The starting design was a nanobody of 124 residues, modelled against an HTH arsR-type domain-containing protein from Gemmatimonadota, of which the sequence here may be a single domain. It sat with CDR2 against the end of a target helix and CDR3 against a neighbouring helix and loop.

Target sequence: MPNTHLVRAIEPAALARAADIIKLLGHAERLKIVEVLENNAATVTEIQDALDLPQAIVSQHLAKMRGCDIVAARRDGNHVYYRIVEPKVHHILNCIRHCDT

Starting nanobody, numbered sequentially rather than by an antibody scheme: QVQLQESGGGLVQAGGSLRLSCAASEHTDSLNVLGWFRQAPGKEREFVAAIRTKSDKTYYADSVKGRFTISRDNAKRTQYLQMSSLKPEDTAVYYCAATSLYLARFLAELFEYWGQGTQVTVSS

A model of the two together, with the target as the first chain:
Amino acid sequence: MPNTHLVRAIEPAALARAADIIKLLGHAERLKIVEVLENNAATVTEIQDALDLPQAIVSQHLAKMRGCDIVAARRDGNHVYYRIVEPKVHHILNCIRHCDT
Amino acid sequence: QVQLQESGGGLVQAGGSLRLSCAASEHTDSLNVLGWFRQAPGKEREFVAAIRTKSDKTYYADSVKGRFTISRDNAKRTQYLQMSSLKPEDTAVYYCAATSLYLARFLAELFEYWGQGTQVTVSS
């Protein structure tokens, strides 16, 4: 009988990228930061306030995620706003939200 | 599923005070932001106040700063809005709201749970 549950191999570059994303998001505080950013772009101060985290910790996480092209920074006036630029982050968050259903 | 129910609305003279209560049916510890919004006839719903459940930091619309206080009681799964120095322009239906999301900004569309509303009328 033919296998009706075939999966295709993941492209090597896609696999490497996914591994980097999963490794970086394997931190509860970084997941919370991307959850804040999912709804709108935010400054370090806004993320710090939303999560009750020290500024240095938030900045360190953002720097790591920016270095992996998960988030990007944009200056708007006197403020720097971060936003998610990796579409897979949204899929990961949705998976986490709906795992039990 | 969280259900919210407001109480404490009514008619009050200008300069008076009211305390609104909002009871939650369950799981208030999983909620990250509790808030109050209001809607006057013919106007859009507007933000009044919010409290973050982990830090207890509070936030107010400019129009109510210094007059309104949001608070909560974890043991009773209840949030409160203490309104003082009430003005006729505070007349509105007041809604309590809550969300499990981590919010940078308190936009109404980001709140997951809503009460039915309670009328506050301030006479001049």

In CDR2, the binder's R52, K57 and Y59 converged on target D49. In CDR3, Y102 lay against target E35 and L51, and L110 against target N39. Nothing here was measured: the structures are predictions, and each effect on binding reflects how a model scored the interface. Each step mutated the best design so far, called the template.

The first step was K54R+L101K. Binder K54, in CDR2, had no consistent contact, and L101, in CDR3, only grazed target N39. The variant scored above the starting design and became the template. R54 was still free of the target, and K101 brushed target E35 and N39. Added positive charge may have suited this acidic surface, though the contacts were too faint to explain the gain or assign it to either mutation.

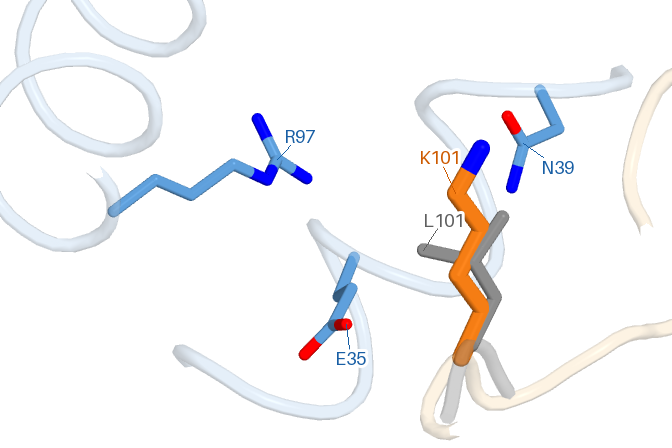
Binder L101K near target E35, N39 and R97, with the old side chain gray, the new one orange and target residues blue. The close-ups each come from a single predicted structure, whose polar contacts are dashed; the text counts only contacts that most of the models share.

R52E reversed the charge of an arginine that lay against target D49 and A50, forming a salt bridge with D49 and a hydrogen bond to its backbone. The modelled interface deteriorated sharply. The nanobody could no longer be placed with confidence, probably because the new carboxylate was repelled by D49.

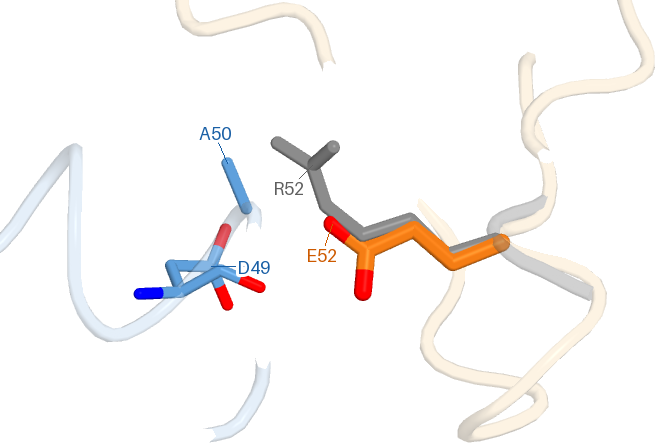
R52E laid onto the earlier design's pose, with target D49 and A50.

Next came K57R+Y102N+L103F. In the template, K57 formed a salt bridge with target D49, Y102 rested on target K32, E35 and L51, and L103 skimmed target N39 and A50. This variant was inferior by the score, and its placement was uncertain. Losing the aromatic ring at 102 was a plausible cause, but could not be separated from the other changes.

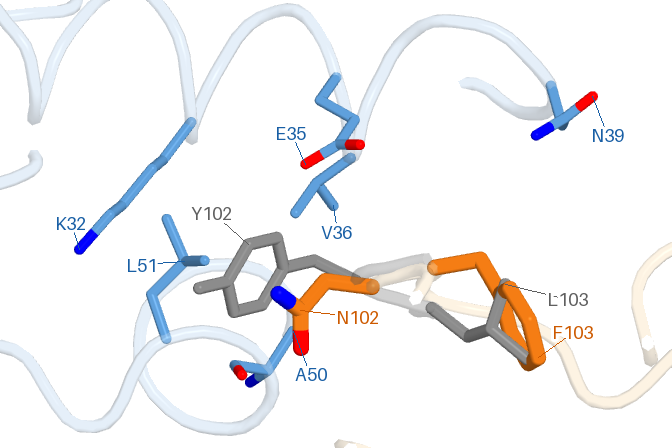
Y102N and L103F among target K32, E35, V36, N39, A50 and L51.

Y102D+L107F+L110I changed the same tyrosine and two CDR3 leucines: L107, which lightly touched target N40, and L110, which leaned on target N39. The result scored far below the template and gave no reliable binding mode. An aspartate at 102 would both remove the ring and bring negative charge near target E35, although the leucine mutations may have contributed.

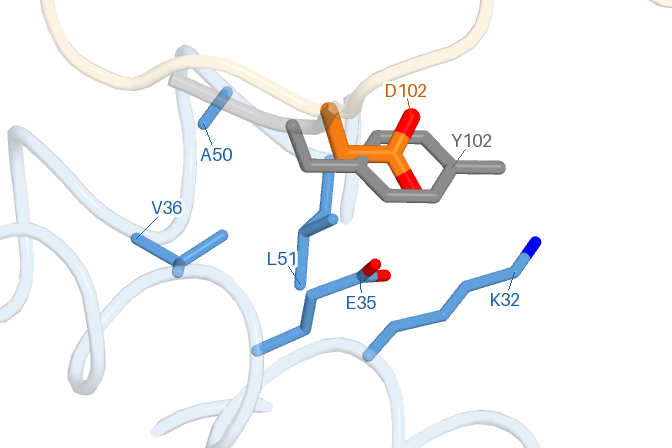
Y102D with target K32, E35, V36, A50 and L51.

R105S shortened a CDR3 arginine that made a salt bridge with target E46 and a hydrogen bond to the backbone of target A41. The modelled interface deteriorated. Serine kept only a glancing contact with target N40, apparently lacking the reach and charge to engage the arginine's partners.

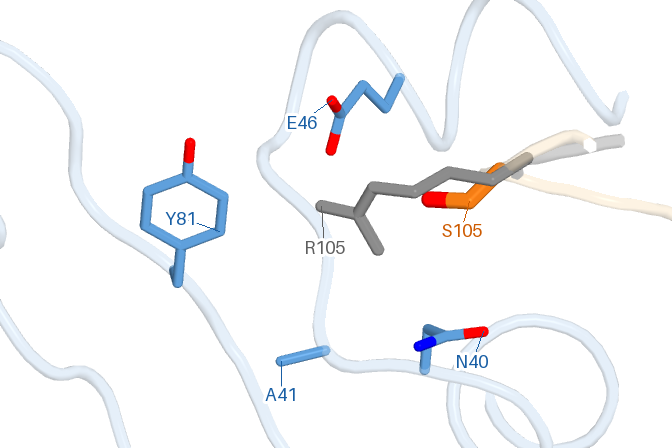
R105S with target N40, A41, E46 and Y81.

R105E put an acid in place of that arginine, with its links to target A41 and E46. It scored below the template, and the model settled on no dependable pose. Glutamate cannot ordinarily donate a hydrogen bond to a backbone carbonyl, and it would probably repel E46.

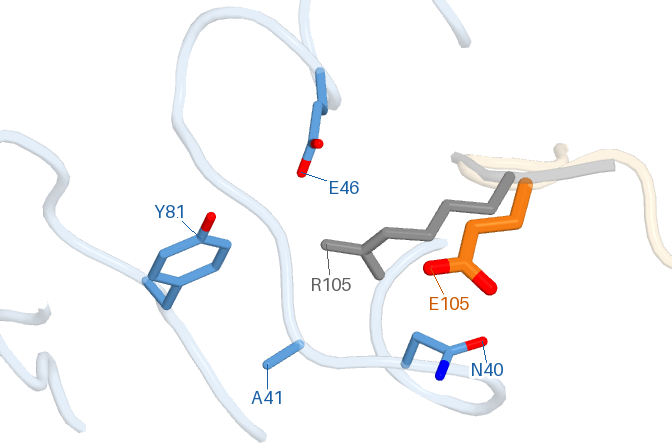
R105E beside target N40, A41, E46 and Y81.

L103V trimmed the CDR3 leucine at the fringe of target N39 and A50. The variant was superior by the score and was carried forward. Valine made the same marginal contacts, while binder R52 lost its salt bridge with target D49. A smaller, beta-branched residue may have suited the loop's shape, but the contacts did not account for the gain.

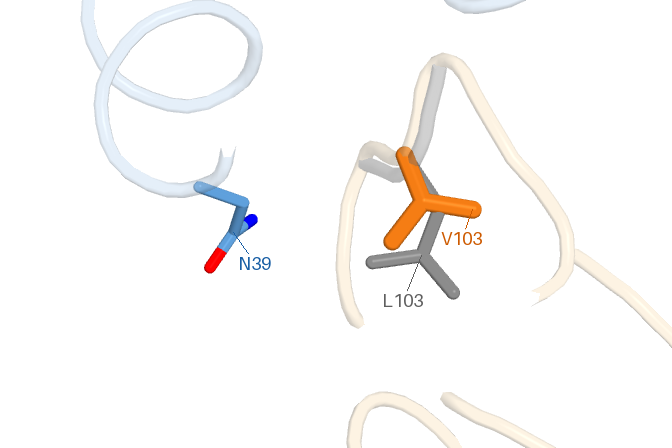
L103V next to target N39.

R52Y replaced the arginine, which still lay on target D49 and A50 and hydrogen-bonded to the D49 backbone. The modelled interface improved, and this became the template. Tyrosine covered the same residues, binder S55 now supplied a hydrogen bond to the D49 backbone, and binder K57 lost its salt bridge. The end of this helix seemed to favor a flat packing surface and a backbone hydrogen bond over ion pairing.

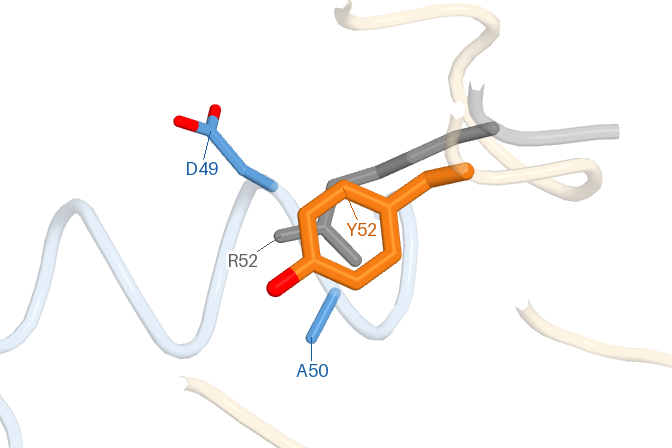
R52Y against target D49 and A50.

S30R+Y102F+L107P followed. S30, in CDR1, had no lasting contact, and L107 just reached target N40. Y102 lay on target K32, E35 and L51, while its backbone hydrogen-bonded to target E35 and to the backbone of target V36. The variant scored above the template, and all three mutations were kept. F102 preserved the tyrosine's interactions, suggesting that the hydroxyl was dispensable, and neither R30 nor P107 steadily touched the target. Binder R54 now settled against target L51, despite coming close to the like charge of target K32. No single mutation could be credited.

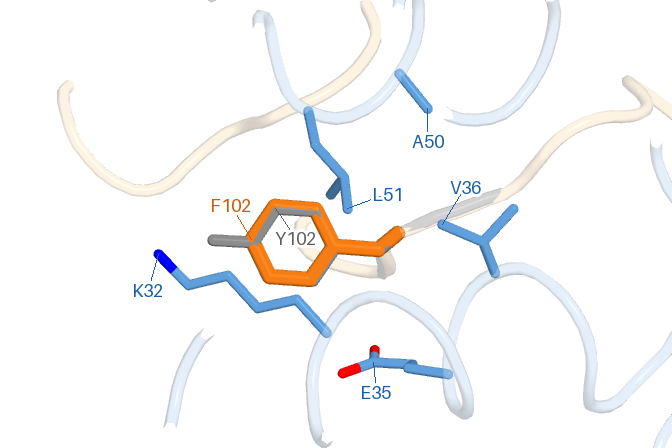
Y102F among target K32, E35, V36, A50 and L51.

S55P altered the CDR2 serine that hydrogen-bonded to the backbone of target D49 and nestled against D49 and D52. It was far inferior by the score. Proline touched only D52, and binder R54 left target L51; the return of the K57 salt bridge did not compensate. Proline has no hydrogen-bond donor and restricts the backbone, so it probably both removed an anchor and reshaped the loop.

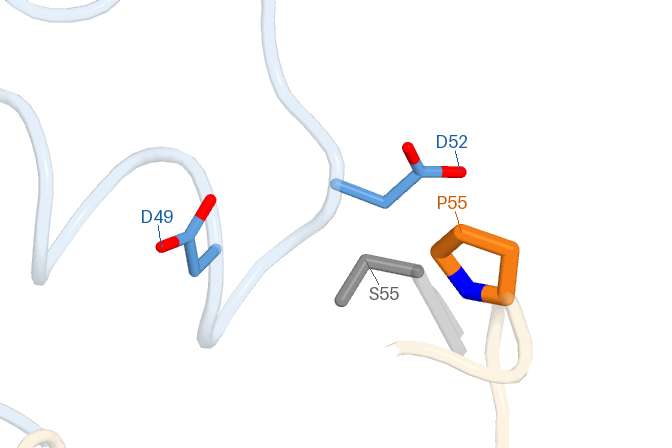
S55P with target D49 and D52.

K57Y exchanged a lysine that now simply rested against target D49. The modelled interface deteriorated badly, leaving no trustworthy pose. Even without a steady salt bridge, a slender, positive side chain may have suited the space beside D49 better than a rigid ring.

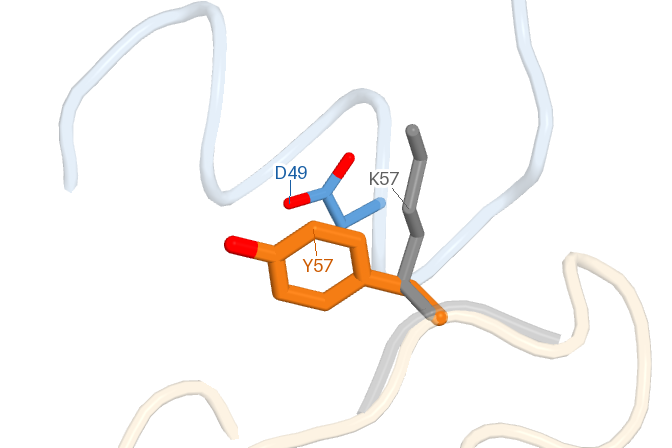
K57Y laid onto the earlier design's pose, beside target D49.

Y52L put an aliphatic residue in place of the ring covering target D49 and A50. It scored below the template. Leucine kept the contact with D49 but lost A50, suggesting that hydrophobicity without the tyrosine's reach was not enough.

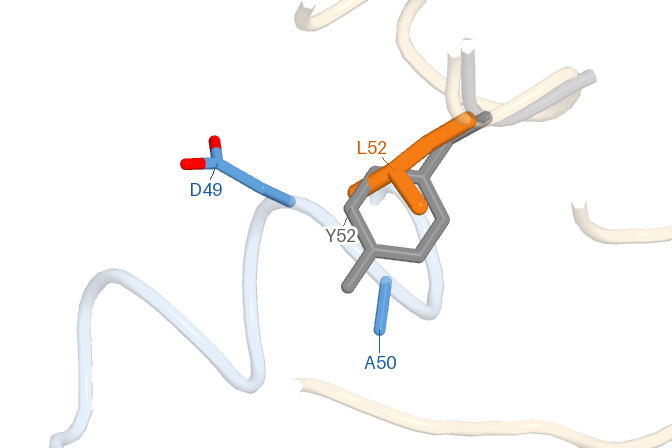
Y52L with target D49 and A50.

Y59R+F102S+L110F changed the tyrosine hydrogen-bonded to target D49, the phenylalanine seated on target K32, E35 and L51, and the leucine against target N39. The variant scored far below the template. R59 formed a salt bridge with D49 and F110 still met N39, but S102 lost all the phenylalanine's contacts, making only a backbone hydrogen bond to N39. Binder R54 also came off target L51. The vacated aromatic site was the likeliest cause, though it was not tested alone here.

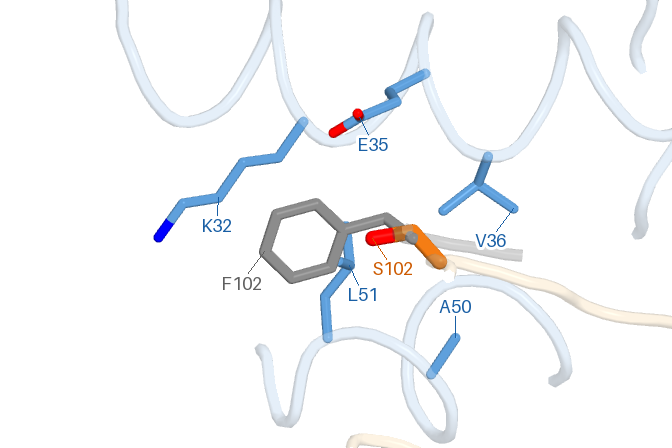
F102S among target K32, E35, V36, A50 and L51.

In Y52W+K57L+K101E, the outgoing residues were the tyrosine on target D49 and A50, the lysine against D49, and the lysine grazing target E35. The design was greatly inferior by the score and could not be positioned reliably. Removing two positive charges and adding a negative one probably suited the acidic surface poorly, and the larger ring may have added to the trouble.

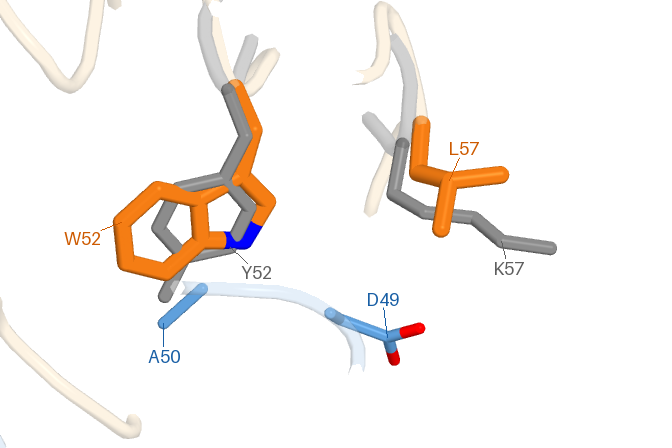
Y52W and K57L with target D49 and A50.

S55D+F102W+R105P changed the serine bonded to the target D49 backbone, the phenylalanine on target K32, E35 and L51, and the arginine spanning target N40, A41 and E46. The modelled interface deteriorated severely, and no convincing pose emerged. Each mutation offered a possible reason: an acid beside target D49 and D52, a bulkier ring at 102, or a proline unable to pair with E46.

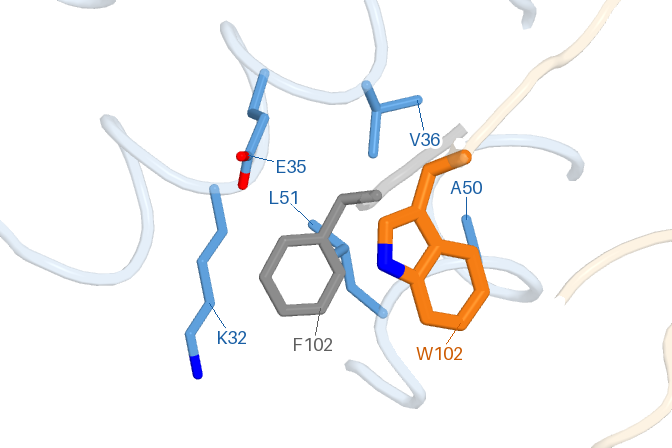
F102W among target K32, E35, V36, A50 and L51.

F102V changed only that phenylalanine, with its packing on target K32, E35 and L51 and its backbone bonds to E35 and V36. It scored far below the template. Valine touched E35 and V36 but not K32 or L51, and its backbone bonded to target N39 instead. Binder V103 now pressed on N39, and R54 lost L51. The ring therefore seemed both to fill the site and to hold CDR3 in register, which a small hydrophobic residue could not do.

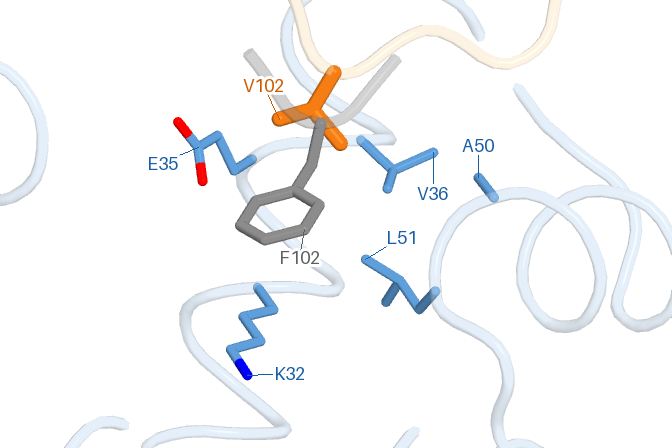
F102V with target K32, E35, V36, A50 and L51.

S55H+R105K replaced the serine against target D49 and D52 and the arginine on target N40, A41 and E46. The pair was inferior by the score. H55 kept the serine's contacts, including the backbone hydrogen bond, while K105 kept N40 and the E46 salt bridge but lost the bond to A41. Binder R54 moved from target L51 to D52, and K57 regained its salt bridge. Arginine's broad guanidinium group may be needed to hold E46 and A41 together, although the histidine could also have been responsible by shifting CDR2.

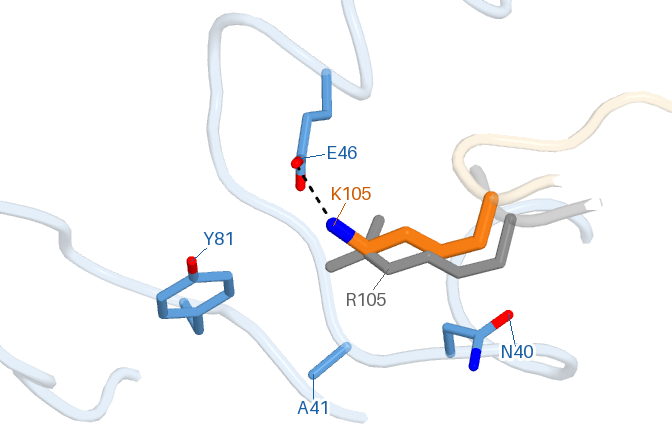
R105K with target N40, A41, E46 and Y81.

Y52W, on its own, enlarged the ring lying over target D49 and A50. The modelled interface deteriorated. Tryptophan touched both residues, so the contacts offered no explanation; its bulk or shape may have fitted less well.

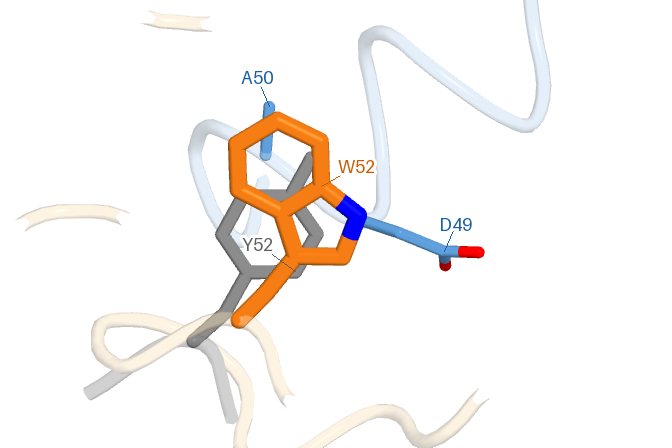
Y52W against target D49 and A50.

Y59K replaced the CDR2 tyrosine that hydrogen-bonded to target D49. It scored about level with the template, which was retained. Lysine formed a salt bridge with D49, while binder S55 lost its packing against that residue. One polar link appeared to have been traded for another of similar value.

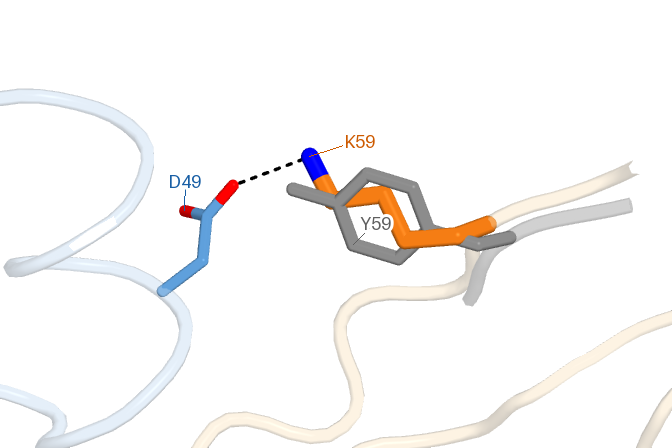
Y59K beside target D49.

The best design overall was the template established by S30R+Y102F+L107P, which also carried R52Y, K54R, L101K and L103V. It scored far above the starting design, and its interface was predicted with confidence.

Final sequence: QVQLQESGGGLVQAGGSLRLSCAASEHTDRLNVLGWFRQAPGKEREFVAAIYTRSDKTYYADSVKGRFTISRDNAKRTQYLQMSSLKPEDTAVYYCAATSKFVARFPAELFEYWGQGTQVTVSS

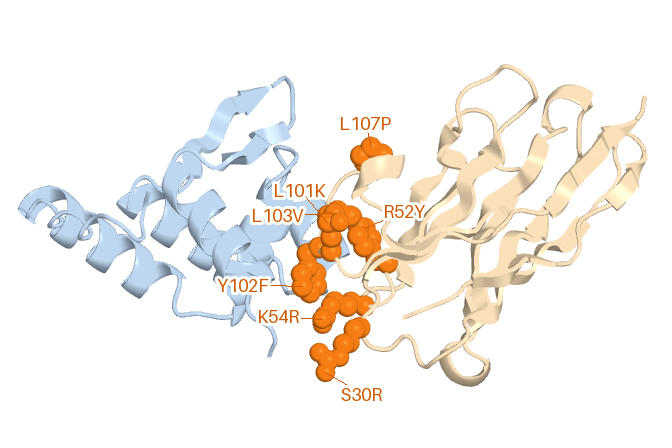
The final complex, with the target pale blue, the binder pale orange and the side chains that differ from the start as orange spheres.

For this target, the predictions favor a phenyl-sized ring at binder position 102, seated on target K32, E35 and L51 with its backbone bonded to E35 and V36. They also favor arginine at 105, reaching both target E46 and the A41 backbone. Around target D49, the preferred set is tyrosine at 52, also covering A50; serine at 55, bonding to the D49 backbone; lysine at 57; and a hydrogen-bond donor at 59, where tyrosine and lysine served equally. Binder R54 on target L51 and L110 on target N39 complete the modelled interface, though neither was tested alone.

The predictions disfavor acidic residues facing target D49 or E46, small side chains at 102 or 105, proline at 55, tyrosine at 57, and leucine or tryptophan at 52. Extra salt bridges to D49 did not by themselves improve predicted binding; well-fitted rings and hydrogen bonds to the target's backbone appeared to matter more.